Mutating a minibinder against UPF0102 protein J6I62_03425

The target is UPF0102 protein J6I62_03425, from Bacillota.

Target sequence: MAKKKLGRDGESVAASFLKEKGYIILERNFAYRRGEIDIIAKLGKTLHFVEVKTRKSTLYGTPAMTVTTLKQQKIFNTAAYYLQKNGILNSPCSFDVIELFKFPDGRFAVNHIENAFEG

Starting binder sequence: QSIFYTLYFPGLSKREILLVYFLILQQYRDNPEMRRNFIRQFRRYFRRIGIDPDLLEEIINMDPEEFEEFLERYQ

Predicted structure:
């Protein structure tokens, strides 16, 4: 119970950041077949399909936060399903990465990269 | 479409922000275009919060051990 809740702390921080910046959160952990999108949000007319990556703010921590080509393809397929399921025909789309740098006291630095990759 | 970056450091000290700057530069060391974009964004931000822009240039060429020593002495 507690481990599952703690494993989503980064996604909750990203969602709060997006809300604070005026985004409307439409979905969290939206899944289709073998793909998942961490956050689907809207700002103005644009739909944002967001991958959240968290690392510790240490010099010797986990190095890479890149989204692999394989992961990007899974995200594209999942986003296409979301659009079809909800009858969304012509909205601009952005595929974003939110990188979170976690400090020991639970604070985060946020780096939101809009349009980080293209389908 | 253009890539846009938003940096957000709620309640972080200047020392902690310098650490995040270094980590981002290291993460994108093999992507010169993204490095240039991040350096530009951090320079604007540092001017706004009062971090000496010369520190940005000083940090660019440090390895992690050099940066750790620099950060320990940063006041």
């Amino acid at each position: 119970m507690a481990k599952k809740k703690l494993g989503r702390d980064g996604e909750s921080v990203a969602a709060s950041f997006l809300k604070e910046k005026g985004y409307i959160i439409l979905e969290r952990n939206f899944a289709y077949r073998r793909g998942e999108i961490d956050i689907i949000a809207k700002l103005g007319k644009t739909l944002h399909f967001v991958e959240v990556k968290t690392r510790k703010s240490t010099l010797y921590g986990t190095p890479a936060m890149t989204v692999t080509t394989l992961k990007q393809q899974k995200i594209f397929n999942t986003a296409a399903y979301y659009l079809q399921k909800n009858g969304i025909l012509n909205s601009p789309c952005s595929f974003d990465v939110i990188e979170l740098f976690k400090f020991p006291d639970g604070r985060f630095a946020v780096n939101h990269i809009e349009n980080a990759f293209e389908g | 479409q253009s890539i846009f970056y938003t940096l957000y450091f709620p309640g972080l000290s200047k020392r902690e922000i310098l650490l995040v700057y270094f980590l981002i530069l290291q993460q994108y060391r093999d992507n010169p275009e993204m490095r240039r974009n991040f350096i530009r964004q951090f320079r604007r931000y540092f001017r706004r919060i009062g971090i000496d822009p010369d520190l940005l240039e000083e940090i660019i060429n440090m390895d992690p051990e050099e940066f750790e020593e620099f950060l320990e002495r940063y006041q």

All structures and outcomes here are computed predictions, not laboratory measurements.

Problem: Binder Ile24, in the first helix, packs against target Phe101 and Asn111. Is p.Ile24Val predicted to compromise binding relative to the starting design?

Solution: Yes, it is predicted to compromise it. Valine keeps Phe101 but loses Asn111, probably because it is one carbon shorter. The starting design remains the running best.

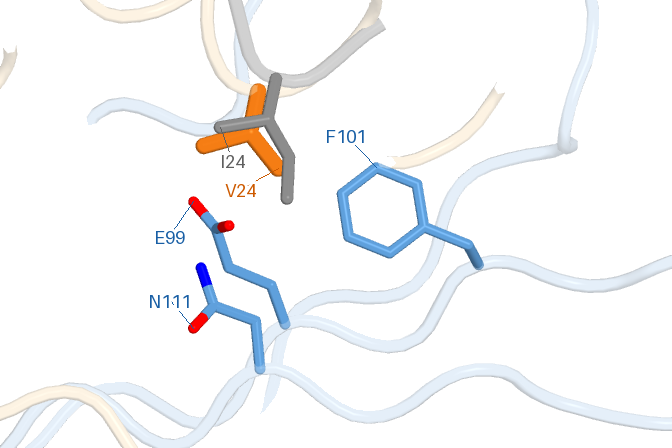
The site of p.Ile24Val with target Glu99, Phe101 and Asn111, showing the old side chain in gray, the new in orange and target residues in blue. In every panel, a dashed line is a polar contact in that particular model; the text counts only contacts that most of the models share.

Problem: Binder Gln1 hydrogen-bonds to target Asn115, while binder Glu16 lies against target Phe103 and forms a salt bridge with Arg107. Are p.Gln1Leu and p.Glu16Ile together expected to increase affinity?

Solution: No; a large decrease is expected, and the binder cannot be placed reliably. Both new side chains lack the polar groups those bonds used, but their effects cannot be separated.

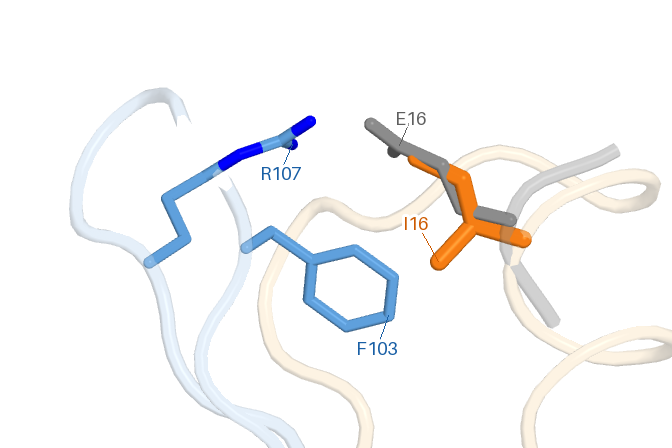
The site of p.Glu16Ile with target Phe103 and Arg107.

Problem: Binder Phe38, in the second helix, rests on target Asn111. Indicate whether p.Phe38Arg raises, lowers or preserves predicted binding.

Solution: It lowers predicted binding. Arginine hydrogen-bonds to Asn111, but this apparently does not replace the ring's packing. Binder Gln1 also loses its backbone bond to target Asn115.

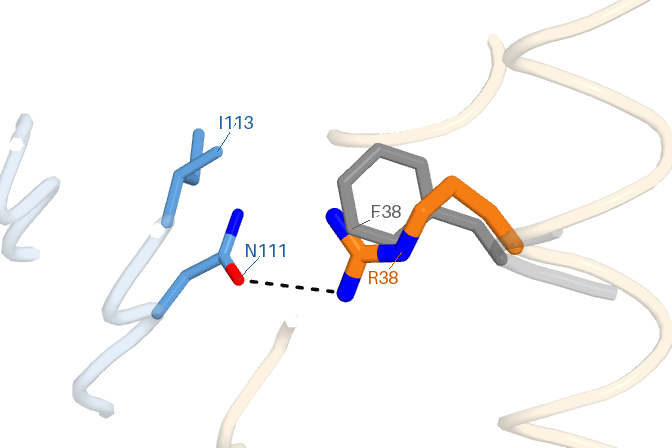
The site of p.Phe38Arg with target Asn111 and Ile113.

Problem: Does p.Phe38Leu, replacing the same ring beside target Asn111, compromise modelled binding relative to the running best?

Solution: Yes, modelled binding suffers. Leucine only grazes Asn111, and the same Gln1 bond disappears. Together, the two substitutions suggest that the ring's size and shape matter beyond hydrophobicity alone.

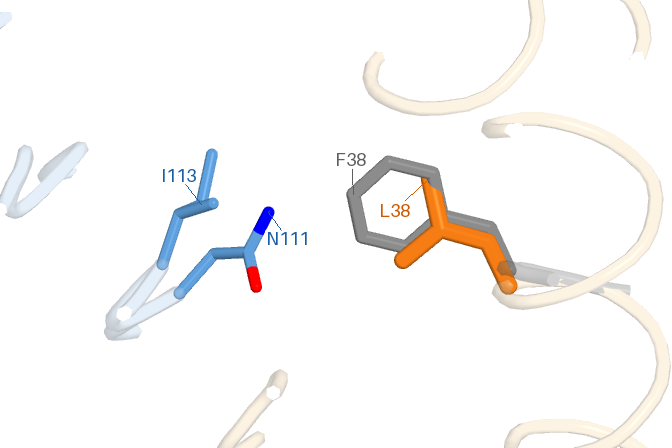
The site of p.Phe38Leu with target Asn111 and Ile113.

Problem: Binder Gln1 packs and hydrogen-bonds with target Asn115, and Leu7, on the binder's strand, contacts target Asn111. Are p.Gln1Ser and p.Leu7Phe expected to increase affinity?

Solution: Yes, an increase is expected, and this mutant becomes the running best. Ser1 keeps only the backbone bond to Asn115, while Phe7 still packs on Asn111. A broader ring may cover that residue better, but the contacts show no clear gain and neither mutation is tested alone.

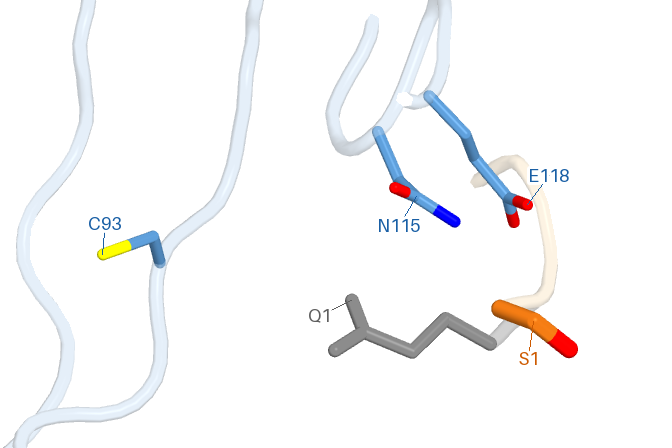
The site of p.Gln1Ser with target Cys93, Asn115 and Glu118.

Problem: Binder Leu12, in the loop after the strand, packs against target Phe103, Arg107 and Ala109. Binder Leu19, in the first helix, meets target Ser57 and Leu59. Indicate whether p.Leu12Gln with p.Leu19Glu raises, lowers or preserves predicted binding.

Solution: The pair sharply lowers predicted binding, leaving no dependable model of the complex. Burying polar groups against these largely nonpolar patches is probably costly, though either mutation could be responsible.

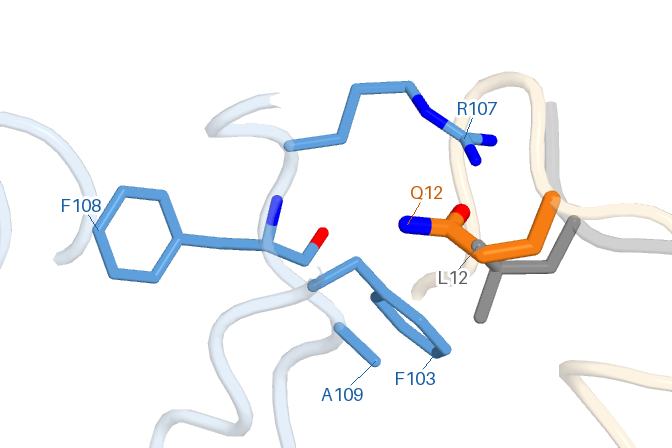
The site of p.Leu12Gln with target Phe103, Arg107, Phe108 and Ala109.

Problem: Is p.Leu12Phe, at that same contact with target Phe103, Arg107 and Ala109, predicted to compromise binding relative to the running best?

Solution: No, it is a predicted improvement. Phe12 keeps all three partners and adds target Phe108, suggesting that the larger ring fills the patch more fully. Nearby, binder Leu19 gains Phe103, Val20 loses Ala109, and Glu16 approaches the like-charged target Asp105. The running best now carries Ser1, Phe7 and Phe12.

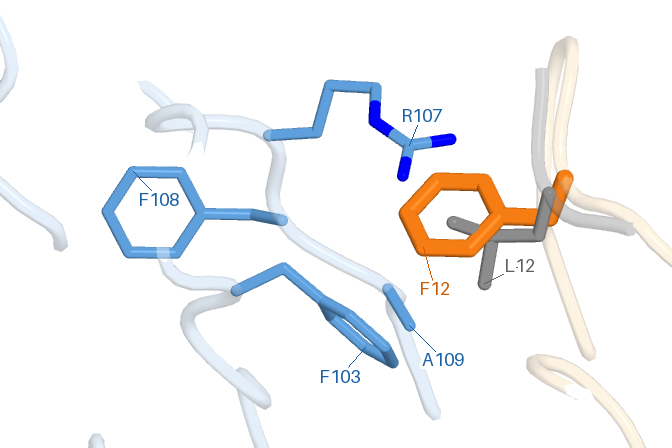
The site of p.Leu12Phe with target Phe103, Arg107, Phe108 and Ala109.

Problem: Binder Phe22, in the first helix, packs against target Leu59, and binder Glu65, in the fourth, brushes target Tyr60. Are p.Phe22Met and p.Glu65Asp expected to increase affinity?

Solution: No; a large decrease is expected. Met22 still meets Leu59 and Asp65 hydrogen-bonds to Tyr60, but the surrounding packing shifts: binder Leu19, Val20 and Glu68 lose target Ser57, Phe101 and Leu59 respectively, while other contacts form. The pair may seat the helices less well.

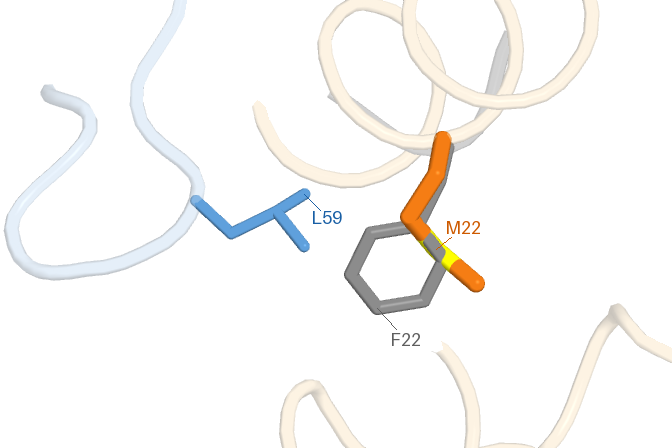
The site of p.Phe22Met with target Leu59.

Problem: In the running best, binder Ser1 only skims target Asn115 and Glu118. Indicate whether p.Ser1Thr raises, lowers or preserves predicted binding.

Solution: It roughly preserves predicted binding. Threonine has just a faint contact with Glu118, so this chain end probably contributes little. Ser1 stays.

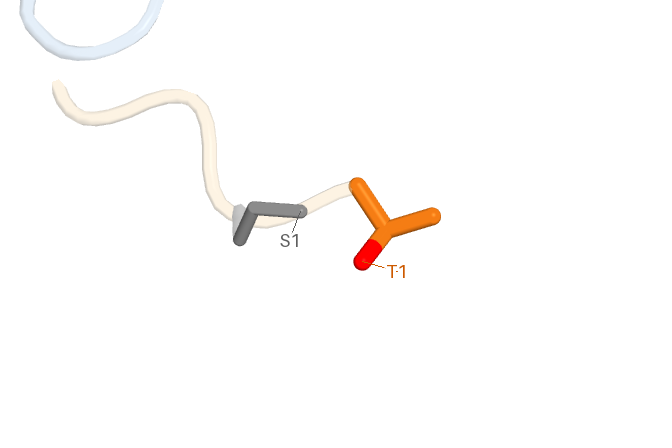
The site of p.Ser1Thr, with the earlier binder laid onto the new pose and no target residue near enough to draw.

Problem: Binder Glu68, in the fourth helix, packs against target Leu59 and hydrogen-bonds to Tyr60. Does p.Glu68Ile compromise modelled binding relative to the running best?

Solution: Yes, it weakens modelled binding. Isoleucine retains the Leu59 contact but cannot accept a hydrogen bond from Tyr60, which likely explains the loss.

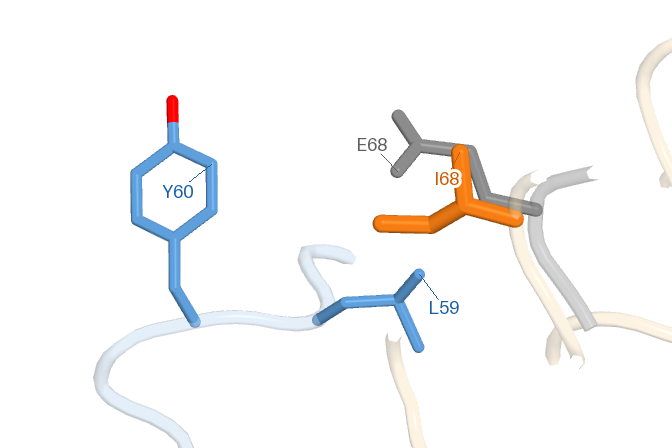
The site of p.Glu68Ile with target Leu59 and Tyr60.

Problem: Binder Phe7 packs on target Asn111. Binder Glu16 touches target Phe103 and forms a salt bridge with Arg107, close to Asp105. Are p.Phe7Trp and p.Glu16Gln expected to increase affinity?

Solution: No; a steep decrease is expected. Trp7 makes only glancing contact with target Val110 and Asn111. Gln16 keeps Phe103 and removes the charge near Asp105, but reduces the salt bridge to a hydrogen bond. Poor fit of the bigger ring, lost charge pairing or both could be the cause.

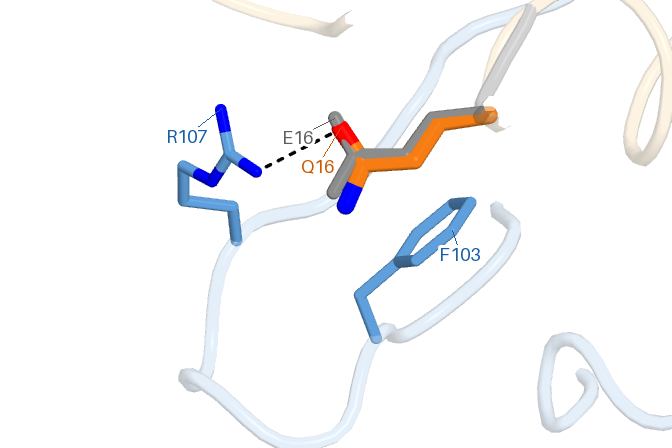
The site of p.Glu16Gln with target Phe103 and Arg107.

Problem: Binder Phe4, on the strand, packs against target Glu114 and pairs with its backbone. Binder Gln27, in the first helix, hydrogen-bonds to target Arg55 and Glu99. Indicate whether p.Phe4Gln with p.Gln27Phe raises, lowers or preserves predicted binding.

Solution: The pair greatly lowers predicted binding. Gln4 keeps both interactions with Glu114. Phe27 packs against target Arg55, Thr62, Pro63, Met65 and Phe101 but forfeits the hydrogen bonds, and binder Leu23 loses target Leu59. Leaving charged groups without a partner may outweigh the added packing, though Gln4 could also contribute.

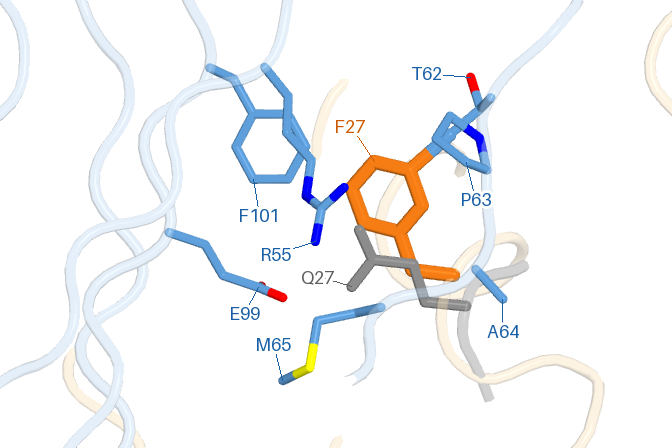
The site of p.Gln27Phe with target Arg55, Thr62, Pro63, Ala64, Met65, Glu99 and Phe101.

Problem: In the first helix, binder Val20 contacts target Phe101 and Phe103, and binder Leu23 contacts target Ser57, Leu59 and Phe101. Are p.Val20Ile and p.Leu23Trp predicted to compromise binding relative to the running best?

Solution: Yes, the predicted loss is large. Ile20 trades Phe101 for Ala109, while Trp23 adds packing and a hydrogen bond to the backbone of target Thr58. However, binder Leu19 loses Ser57 and Gln27 loses its bond to target Arg55. The combined bulk may displace the helix.

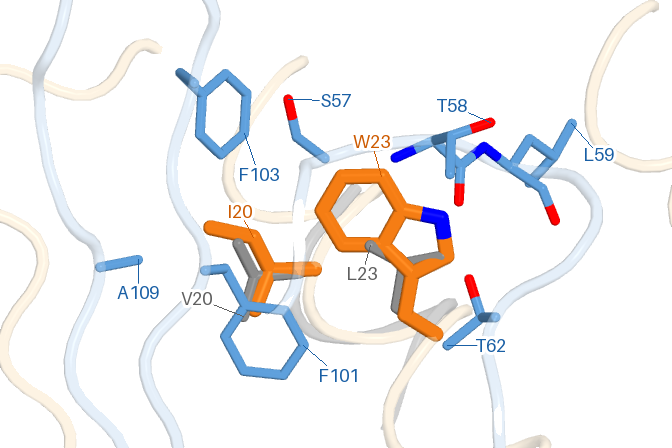
The sites of p.Leu23Trp and p.Val20Ile with target Ser57, Thr58, Leu59, Thr62, Phe101, Phe103 and Ala109.

Problem: Binder Val20 sits against target Phe101 and Phe103, and binder Phe22 against target Leu59. Are p.Val20His and p.Phe22Met expected to increase affinity?

Solution: No; a large decrease is expected, with no trustworthy binding arrangement. Histidine may be too big and polar beside the target's rings. Yet Met22 also appears in an earlier unfavorable pair, so histidine cannot be singled out.

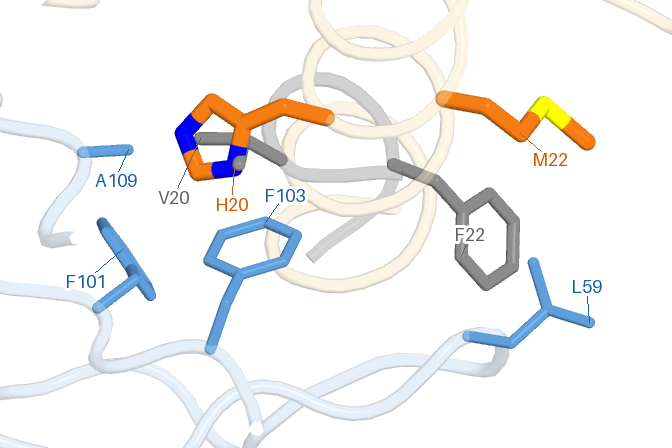
The sites of p.Val20His and p.Phe22Met with target Leu59, Phe101, Phe103 and Ala109.

Problem: Binder Leu23 lies against target Ser57, Leu59 and Phe101, and binder Phe67, in the fourth helix, also meets Leu59. Indicate whether p.Leu23Lys with p.Phe67Tyr raises, lowers or preserves predicted binding.

Solution: The pair lowers predicted binding severely, and the binder's placement becomes uncertain. A charge and a hydroxyl plausibly suit this oily patch poorly, although their separate contributions are unknown.

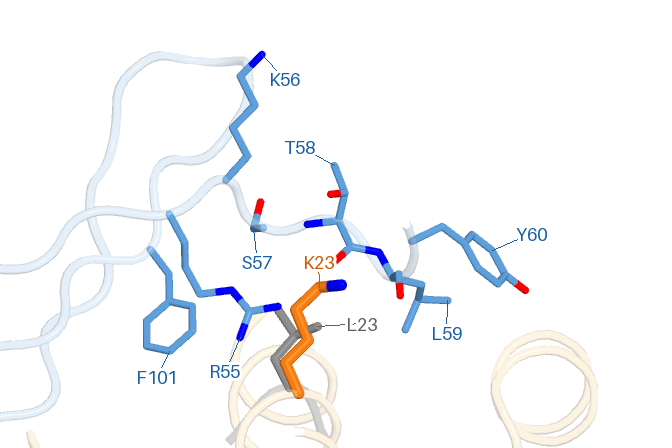
The site of p.Leu23Lys, laid onto the earlier design's pose, with target Arg55, Lys56, Ser57, Thr58, Leu59, Tyr60 and Phe101.

Problem: Binder Lys14, in the first helix, has no persistent contact with the target. Does p.Lys14Asp compromise modelled binding relative to the running best?

Solution: No, modelled binding is about the same. Aspartate also finds no lasting partner, which probably explains why reversing the charge matters little. Lys14 stays.

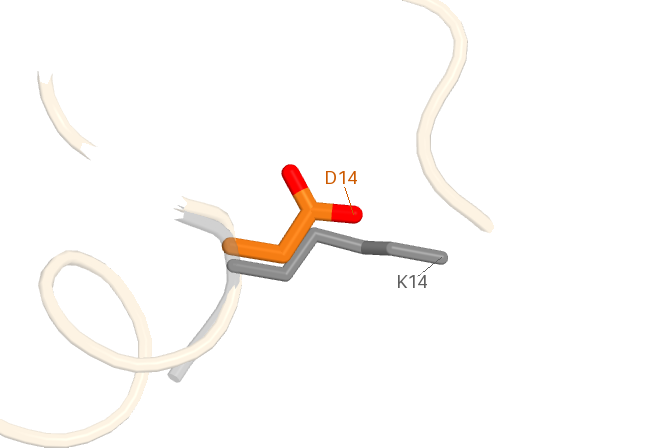
The site of p.Lys14Asp, with no target residue near enough to draw.

The best design overall carries p.Gln1Ser, p.Leu7Phe and p.Leu12Phe. Its interface is modelled confidently, and it is predicted to bind better than the starting design.

Final binder sequence: SSIFYTFYFPGFSKREILLVYFLILQQYRDNPEMRRNFIRQFRRYFRRIGIDPDLLEEIINMDPEEFEEFLERYQ

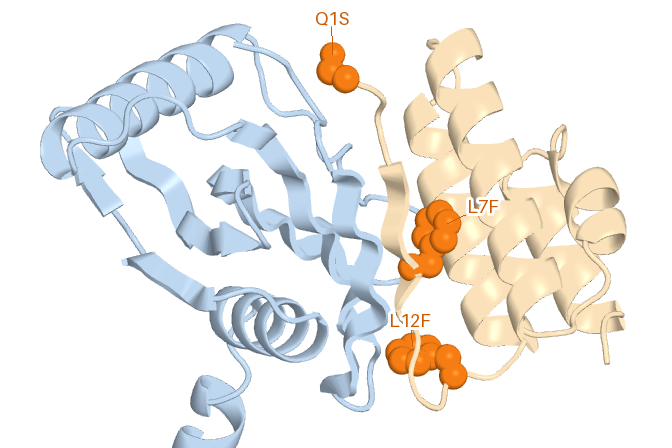
The final complex, with the target in pale blue, the binder in pale orange and the side chains that differ from the start as orange spheres.

The predictions favor a binder strand whose residues 4, 6 and 8 pair with the backbone of target Glu114, His112 and Val110, followed by a helix covering Leu59, Phe101 and Phe103. The clearest gain comes from phenylalanine at binder position 12; phenylalanine at 7 is supported only together with Ser1. Single mutations also favor keeping Ile24, Phe38 and the hydrogen-bonding Glu68.

Less directly, paired mutations favor moderately sized nonpolar side chains at binder positions 19, 20 and 23, phenylalanines at 22 and 67 beside target Leu59, Glu16 opposite target Arg107, and Gln27 opposite target Arg55 and Glu99. Positions 1 and 14 tolerate the single changes tried. The predictions discourage putting polar groups into the nonpolar patches, crowding the first helix, and giving up hydrogen bonds or the salt bridge for extra packing.